Target, bacterioferritin from Betaproteobacteria: MTEKNTGGSPLAPAHQLLNELIGAFWSASIQHQTHLALISALGLTNLSNQMQAHISDEPLTLKTLTDRLLDIGGTPDFTIAQPRIGHTLRSILEADLQVQEAGLPVLNQAIETLVALRDATTRRLIEDVLVGEEAHLSWLKNELSLLDRMGESLYLSVRVSATTA

Starting nanobody, numbered sequentially along the chain: DVQLVESGGGLVQPGGSLRLSCAASGFTSSITIMGWFRQAPGKEREFIGAIDVKSGKTWYAYSEKGRFTISRDNSKNTLYLQMNSLRPEDTAVYYCAARGLFSPPFLNGGYWGQGTLVTVSS

In silico complex, binder last:
């Protein structure tokens, strides 16, 4: 790919869309892994196990999106926004929630673009990503709601131990 | 090729309401999603909410639950943000953003306004 915006293949919109999503997902994944380590360092083993369950497939997801980009003749050409790193329990959860919330309209619009392009294979991949991102979002909302309702001391008391496997 | 101009910012007391407008001009028929972001002094820009231009589906940040409403006047290509029950922490520069079906990603040059300042103080 040697030119931008001078005229494009019929697939250029899909290439641009995938590059945007790959870059955004890298930024989110870096943030998630950093927050996982911070929560683990606080000794919140139950919470870190729950966080891990929502993010463990992200490396495979990134590879799958990149593989698709290459399969349709695109070239990786993305930027990675600065991750938002929280340093307290609340700011960690809020930073992750902000990223998930901002991403939903983008993923929904990406699916509409792929319908318009008649690219069902890429659409299916993005739909699978969206399902996972909504599940992660629901978990974050629930955790912040619990933090608000219980207060930090009580919230933490039930998240130190990994009593279930 | 799309220009966005925010207006309606100003000083408001806590508990008050304010309605922001974002007028879009240029190749506005290509716009498929519009949204509001804000940036408080010393903080990162944060997502407030978005609207799908065709369907009217909205997304809102959790922290703004129930206080902010996004709407759009399709005949005037104007996006609105109705803000109620304002708090001092809502003080920020508010930005309108837009993208089209085939437009560049936000990170690489999506359409942004210059912002309108909202100050909430007693």
């Amino acid at each position: 790919m040697t030119e931008k915006n001078t005229g494009g293949s019929p697939l250029a919109p899909a290439h641009q869309l995938l590059n945007e999503l790959i870059g955004a997902f890298w930024s989110a994944s870096i943030q998630h892994q950093t927050h996982l380590a911070l929560i683990s360092a606080l000794g919140l083993t139950n919470l870190s196990n729950q966080m891990q369950a929502h993010i463990s497939d992200e490396p495979l997801t990134l590879k799958t999106l990149t593989d698709r980009l290459l399969d349709i003749g695109g070239t990786p050409d993305f930027t990675i926004a600065q991750p938002r790193i929280g340093h307290t329990l609340r700011s960690i959860l809020e930073a992750d929630l902000q990223v998930q919330e901002a991403g939903l309209p983008v993923l929904n619009q990406a699916i509409e673009t792929l319908v318009a392009l008649r690219d069902a294979t890429t659409r299916r991949l993005i739909e699978d990503v969206l399902v996972g991102e909504e599940a992660h979002l629901s978990w974050l909302k629930n955790e912040l709601s619990l933090l608000d309702r219980m207060g930090e001391s009580l919230y933490l008391s039930v998240r130190v131990s990994a009593t279930t496997a | 090729d799309v220009q966005l101009v925010e207006s309606g910012g100003g000083l408001v007391q806590p508990g008050g309401s304010l309605r922001l407008s974002c007028a879009a001009s240029g190749f506005t028929s290509s716009i498929t999603i519009m949204g509001w972001f804000r940036q408080a002094p010393g903080k990162e820009r944060e997502f407030i909410g978005a609207i799908d231009v065709k369907s009217g589906k909205t997304w809102y940040a959790y922290s703004e639950k129930g206080r902010f409403t996004i709407s759009r006047d399709n005949s005037k290509n104007t996006l609105y943000l109705q803000m109620n029950s304002l708090r001092p922490e809502d003080t920020a520069v508010y930005y309108c953003a837009a993208r089209g079906l085939f437009s560049p990603p936000f990170l690489n040059g999506g359409y942004w306004g210059q912002g309108t300042l909202v100050t909430v103080s007693s």

All structures and binding outcomes here are predicted from models, not measured.

## Step 1: positions 52 and 59

Q: What happens with D to K at position 52 and W to T at position 59, both in the binder's CDR2?

A: The pair is computed to be unfavorable. It removes a like-charge pairing with target E112, but also the broad ring lying against target L104, P105 and N108. The variant has no reliable pose, and neither swap can be blamed alone. The start remains the parent, the design being built on.

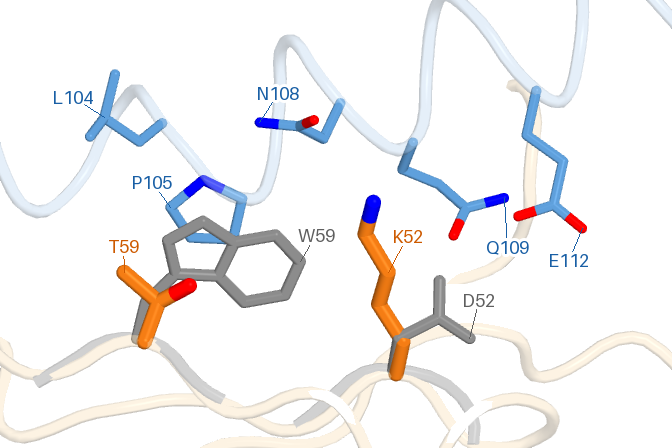
D to K at 52 and W to T at 59, overlaid on the parent's pose near target L104, P105, N108 and E112, with old side chains gray, new ones orange and target residues blue. Each close-up shows one of several predicted models, with close polar atoms joined by dashes; a bond that most other predictions lack is treated as absent in the text.

## Step 2: positions 57 and 108

Q: What about K to L at position 57 in CDR2, with N to S at position 108 in CDR3?

A: This is computed to be unfavorable. In the parent, K57 grazes target N108, while the binder's own N108 hydrogen-bonds to target T79. Serine may be too short for that bond, but no dependable pose shows this.

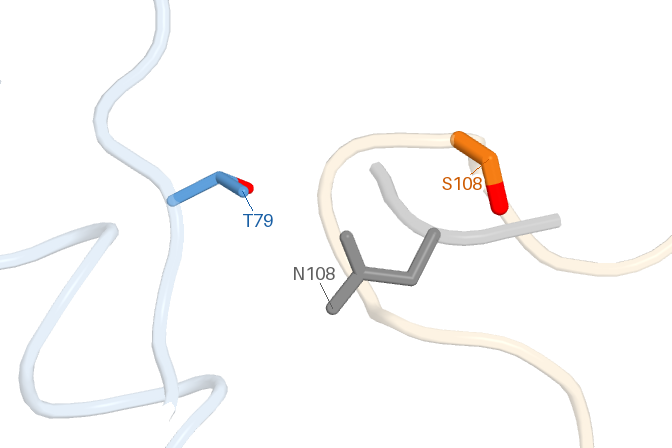
N to S at 108, overlaid on the parent's pose beside target T79.

## Step 3: position 107

Q: How does L to W at position 107, in CDR3, fare?

A: It is computed to be strongly favorable and is kept. Leucine makes no lasting contact, whereas tryptophan hydrogen-bonds to the backbone of target A102 and rests against target A102, P105 and V106. Its large ring and NH probably anchor the loop: binder R99 and G100 also gain hydrogen bonds to target Q109, and binder F106 reaches target A24.

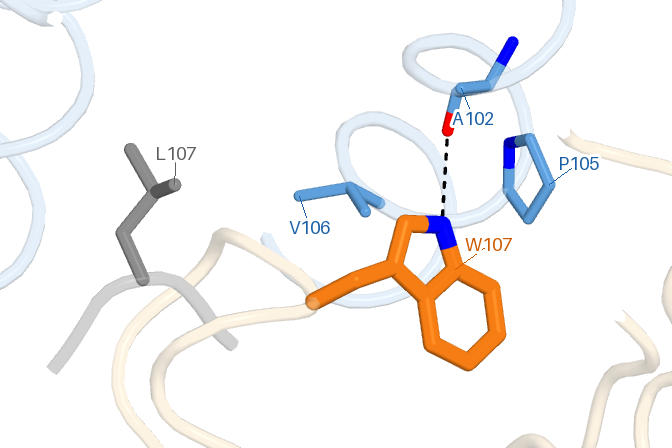
L to W at 107 near target A102, P105 and V106, with the old binder overlaid on the new pose.

## Step 4: position 52

Q: What does D to Y at position 52 do?

A: The swap is computed to be strongly unfavorable, although it removes the negative charge near target E112. Tyrosine may be too bulky here, but without a trustworthy pose the cause stays open.

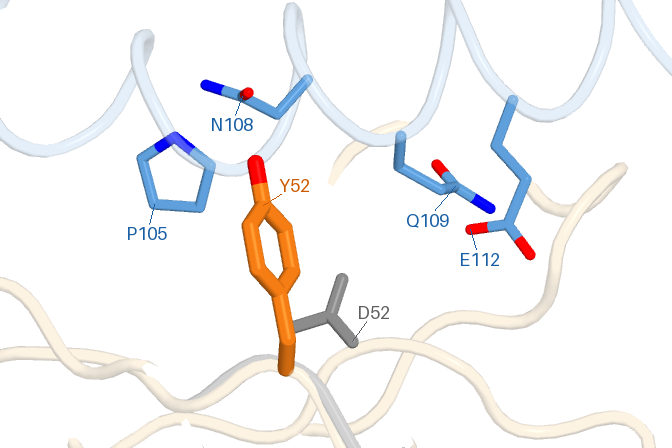
D to Y at 52, overlaid on the parent's pose near target P105, N108, Q109 and E112.

## Step 5: positions 100 and 105

Q: What follows from G to R at position 100 and P to L at position 105, both in CDR3?

A: Together they are computed to be strongly favorable, and both join the parent. Binder P105 touches target E20 and L21; the leucine instead meets target loop residues T79 and A81. R100 only brushes target Q109, losing glycine's backbone hydrogen bond, and binder K54 loses its salt bridge to target E112. The new nonpolar packing may explain the gain, but neither swap is tested alone.

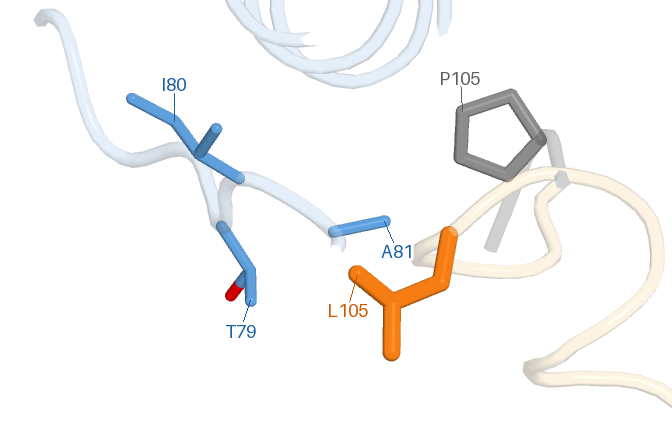
P to L at 105 near target T79, I80 and A81, with the old binder overlaid on the new pose.

## Step 6: position 33

Q: And I to L at position 33, in CDR1?

A: Leucine is computed to be favorable and is carried forward. It keeps isoleucine's contacts with target P105 and Q109 and adds V106, perhaps because branching farther from the backbone fits this helix better. Elsewhere, binder K65 gains a salt bridge to target D148.

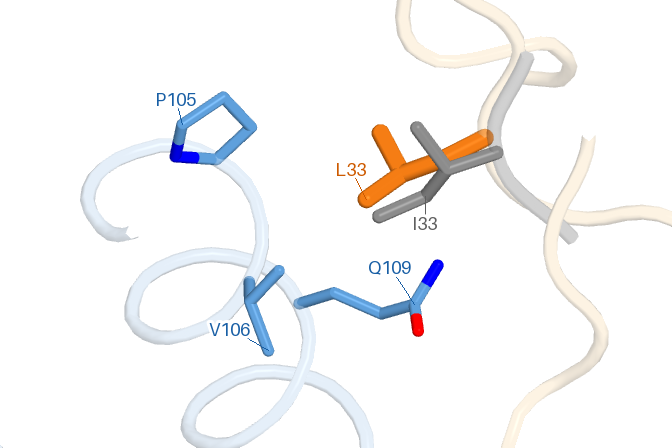
I to L at 33, with target P105, V106 and Q109.

## Step 7: position 33

Q: How does L to W at position 33 compare?

A: It is computed to be strongly unfavorable, and the binder cannot be placed with confidence. The double ring probably overfills leucine's space against target P105, V106 and Q109.

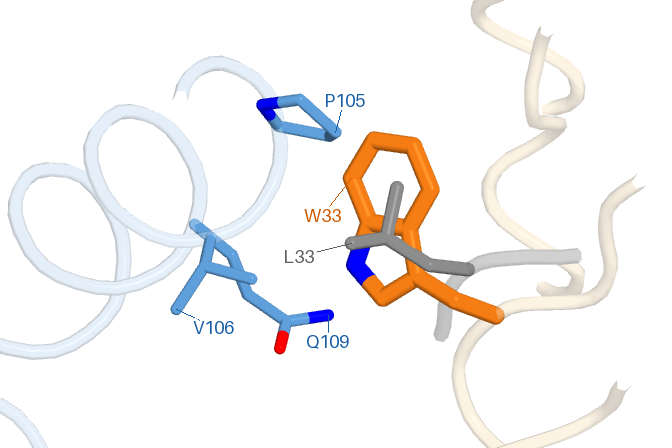
L to W at 33, with target P105, V106 and Q109.

## Step 8: position 102

Q: What comes of F to V at position 102, in CDR3?

A: The change is computed to be about neutral, and the parent keeps F102. Phenylalanine touches target P13, Q16, L17 and T113; valine touches Q16, L17 and E20. Binder Y62 loses a hydrogen bond to target D148. The patch seems to accept either hydrophobic side chain.

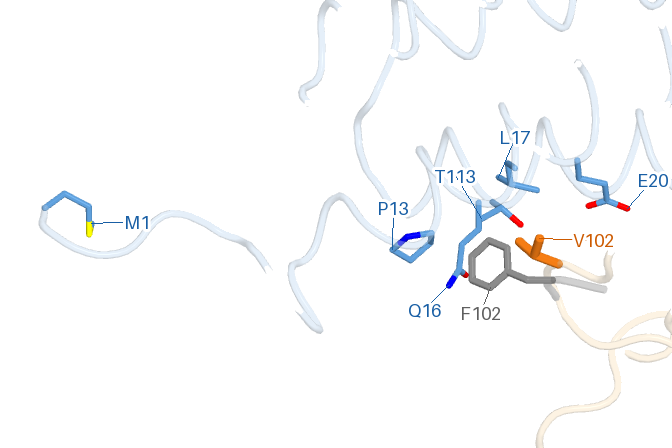
F to V at 102, with target P13, Q16, L17, E20 and T113.

## Step 9: position 99

Q: What about R to F at position 99, in CDR3?

A: Phenylalanine is computed to be unfavorable. Arginine forms a salt bridge with target E20 and leans on V106, while the uncharged ring meets only target Q109. Binder L33 and W59 also lose some packing. New contacts from binder F47, K54 and L101 apparently fail to compensate.

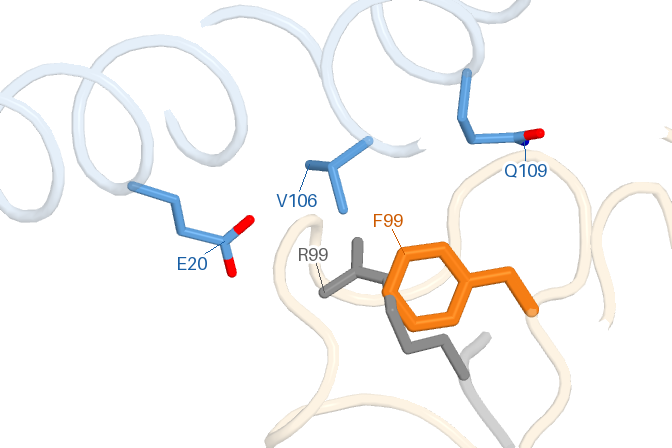
R to F at 99, with target E20, V106 and Q109.

## Step 10: position 33

Q: What does L to Q at position 33 do?

A: It is computed to be roughly neutral, so leucine stays. Glutamine gives up target V106 but still lies against P105 and Q109, and hydrogen-bonds to the backbone of target P105. Binder R99 gains a hydrogen bond to target Q109. These polar contacts plausibly offset the lost packing.

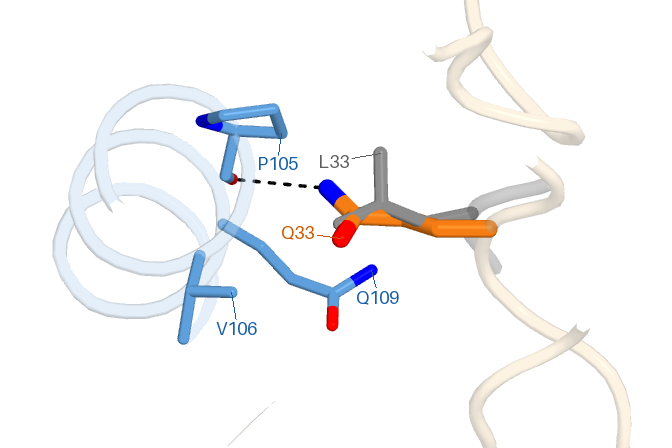
L to Q at 33, with target P105, V106 and Q109.

## Step 11: position 33

Q: And L to S at position 33?

A: This swap is computed to be unfavorable. Serine holds none of leucine's contacts with target P105, V106 and Q109, presumably being too short, although binder W107 picks up target P105.

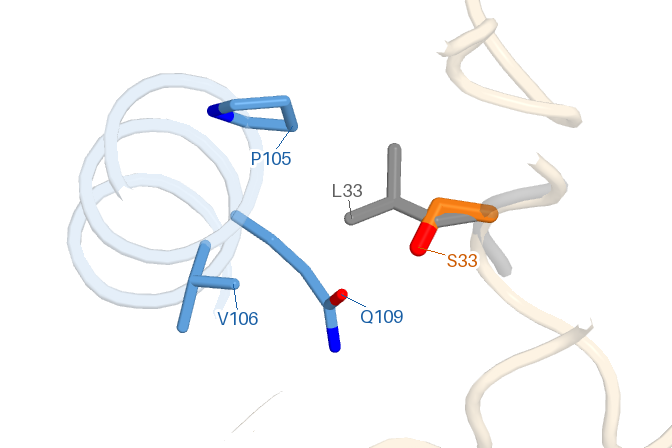
L to S at 33, with target P105, V106 and Q109.

## Step 12: position 106

Q: How does F to W at position 106, in CDR3, fare?

A: The result is computed to be essentially unchanged, and F106 remains. Both rings sit against target E20, L21, A24, G103 and V106, suggesting that phenylalanine already covers the available surface.

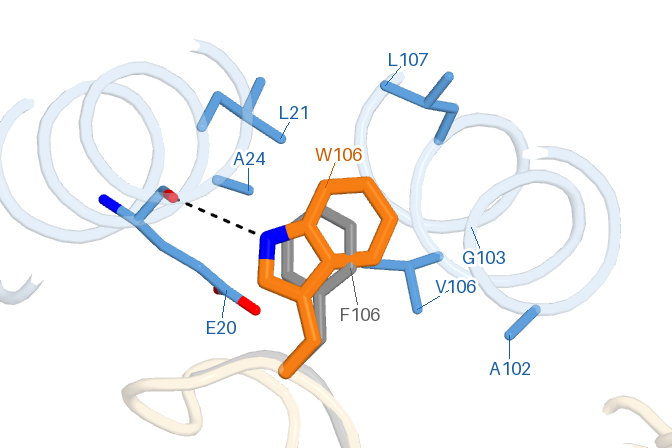
F to W at 106, with target E20, L21, A24, G103 and V106.

## Step 13: positions 32 and 107

Q: What happens with T to S at position 32 in CDR1, plus W to Y at position 107?

A: The combination is computed to be strongly unfavorable. Serine still touches target Q109 but lacks threonine's hydrogen bond to it. Tyrosine only skims target A102, without tryptophan's bond to its backbone. Binder L105 also leaves target T79 and A81, and binder Y62 loses its bond to target D148, though binder K54 regains target E112. Either swap or both could be responsible.

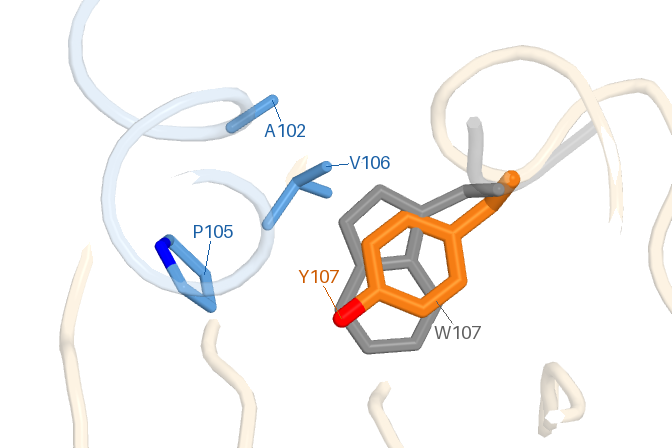
W to Y at 107, with target A102, P105 and V106.

## Step 14: position 33

Q: What comes of L to Y at position 33?

A: Tyrosine is computed to be strongly unfavorable. It keeps target P105 and Q109 but trades V106 for N108. CDR3 gains contacts with target Q109 and E112, while losing R99's salt bridge to target E20 and packing against target Q16 and T79. The ring may push that loop out of place.

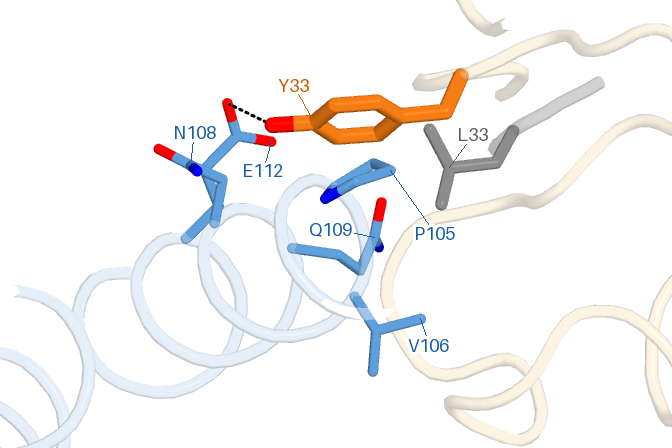
L to Y at 33, with target P105, V106, N108 and Q109.

## Step 15: positions 59 and 99

Q: What about W to E at position 59 with R to T at position 99?

A: These swaps are computed to be strongly unfavorable. Glutamate retains target P105 but not L104 or N108, and threonine loses arginine's hold on target E20 and V106. Binder F102 and L105 also shed contacts. Lost ring packing and lost charge pairing may both contribute.

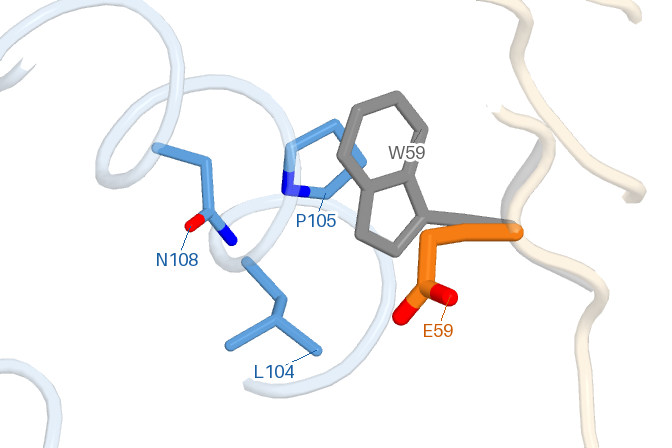
W to E at 59, with target L104, P105 and N108.

## What this target wants

The best design overall carries L33, R100, L105 and W107, and is predicted, with a confidently modelled interface, to bind far better than the start: DVQLVESGGGLVQPGGSLRLSCAASGFTSSITLMGWFRQAPGKEREFIGAIDVKSGKTWYAYSEKGRFTISRDNSKNTLYLQMNSLRPEDTAVYYCAARRLFSPLFWNGGYWGQGTLVTVSS

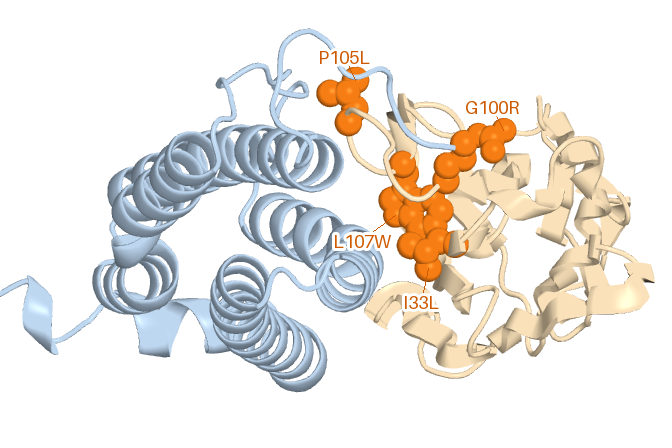
The final complex, with the target pale blue, the binder pale orange and side chains that differ from the start as orange spheres.

The predictions favor a binder that covers the target helix around A102 to Q109. They prefer tryptophan at binder position 107, for packing and a backbone hydrogen bond, and a medium-sized leucine or glutamine at 33. Arginine at 99 suits target E20, while 106 accepts F or W and 102 accepts F or V. Binder T32, W59, R100 and L105 are supported only by paired swaps. Framework residues 44 to 47, Y62 and K65 extend the modelled interface but are untested.

The predictions disfavor large rings or serine at 33, tyrosine at 52, and losing the positive charge at 99.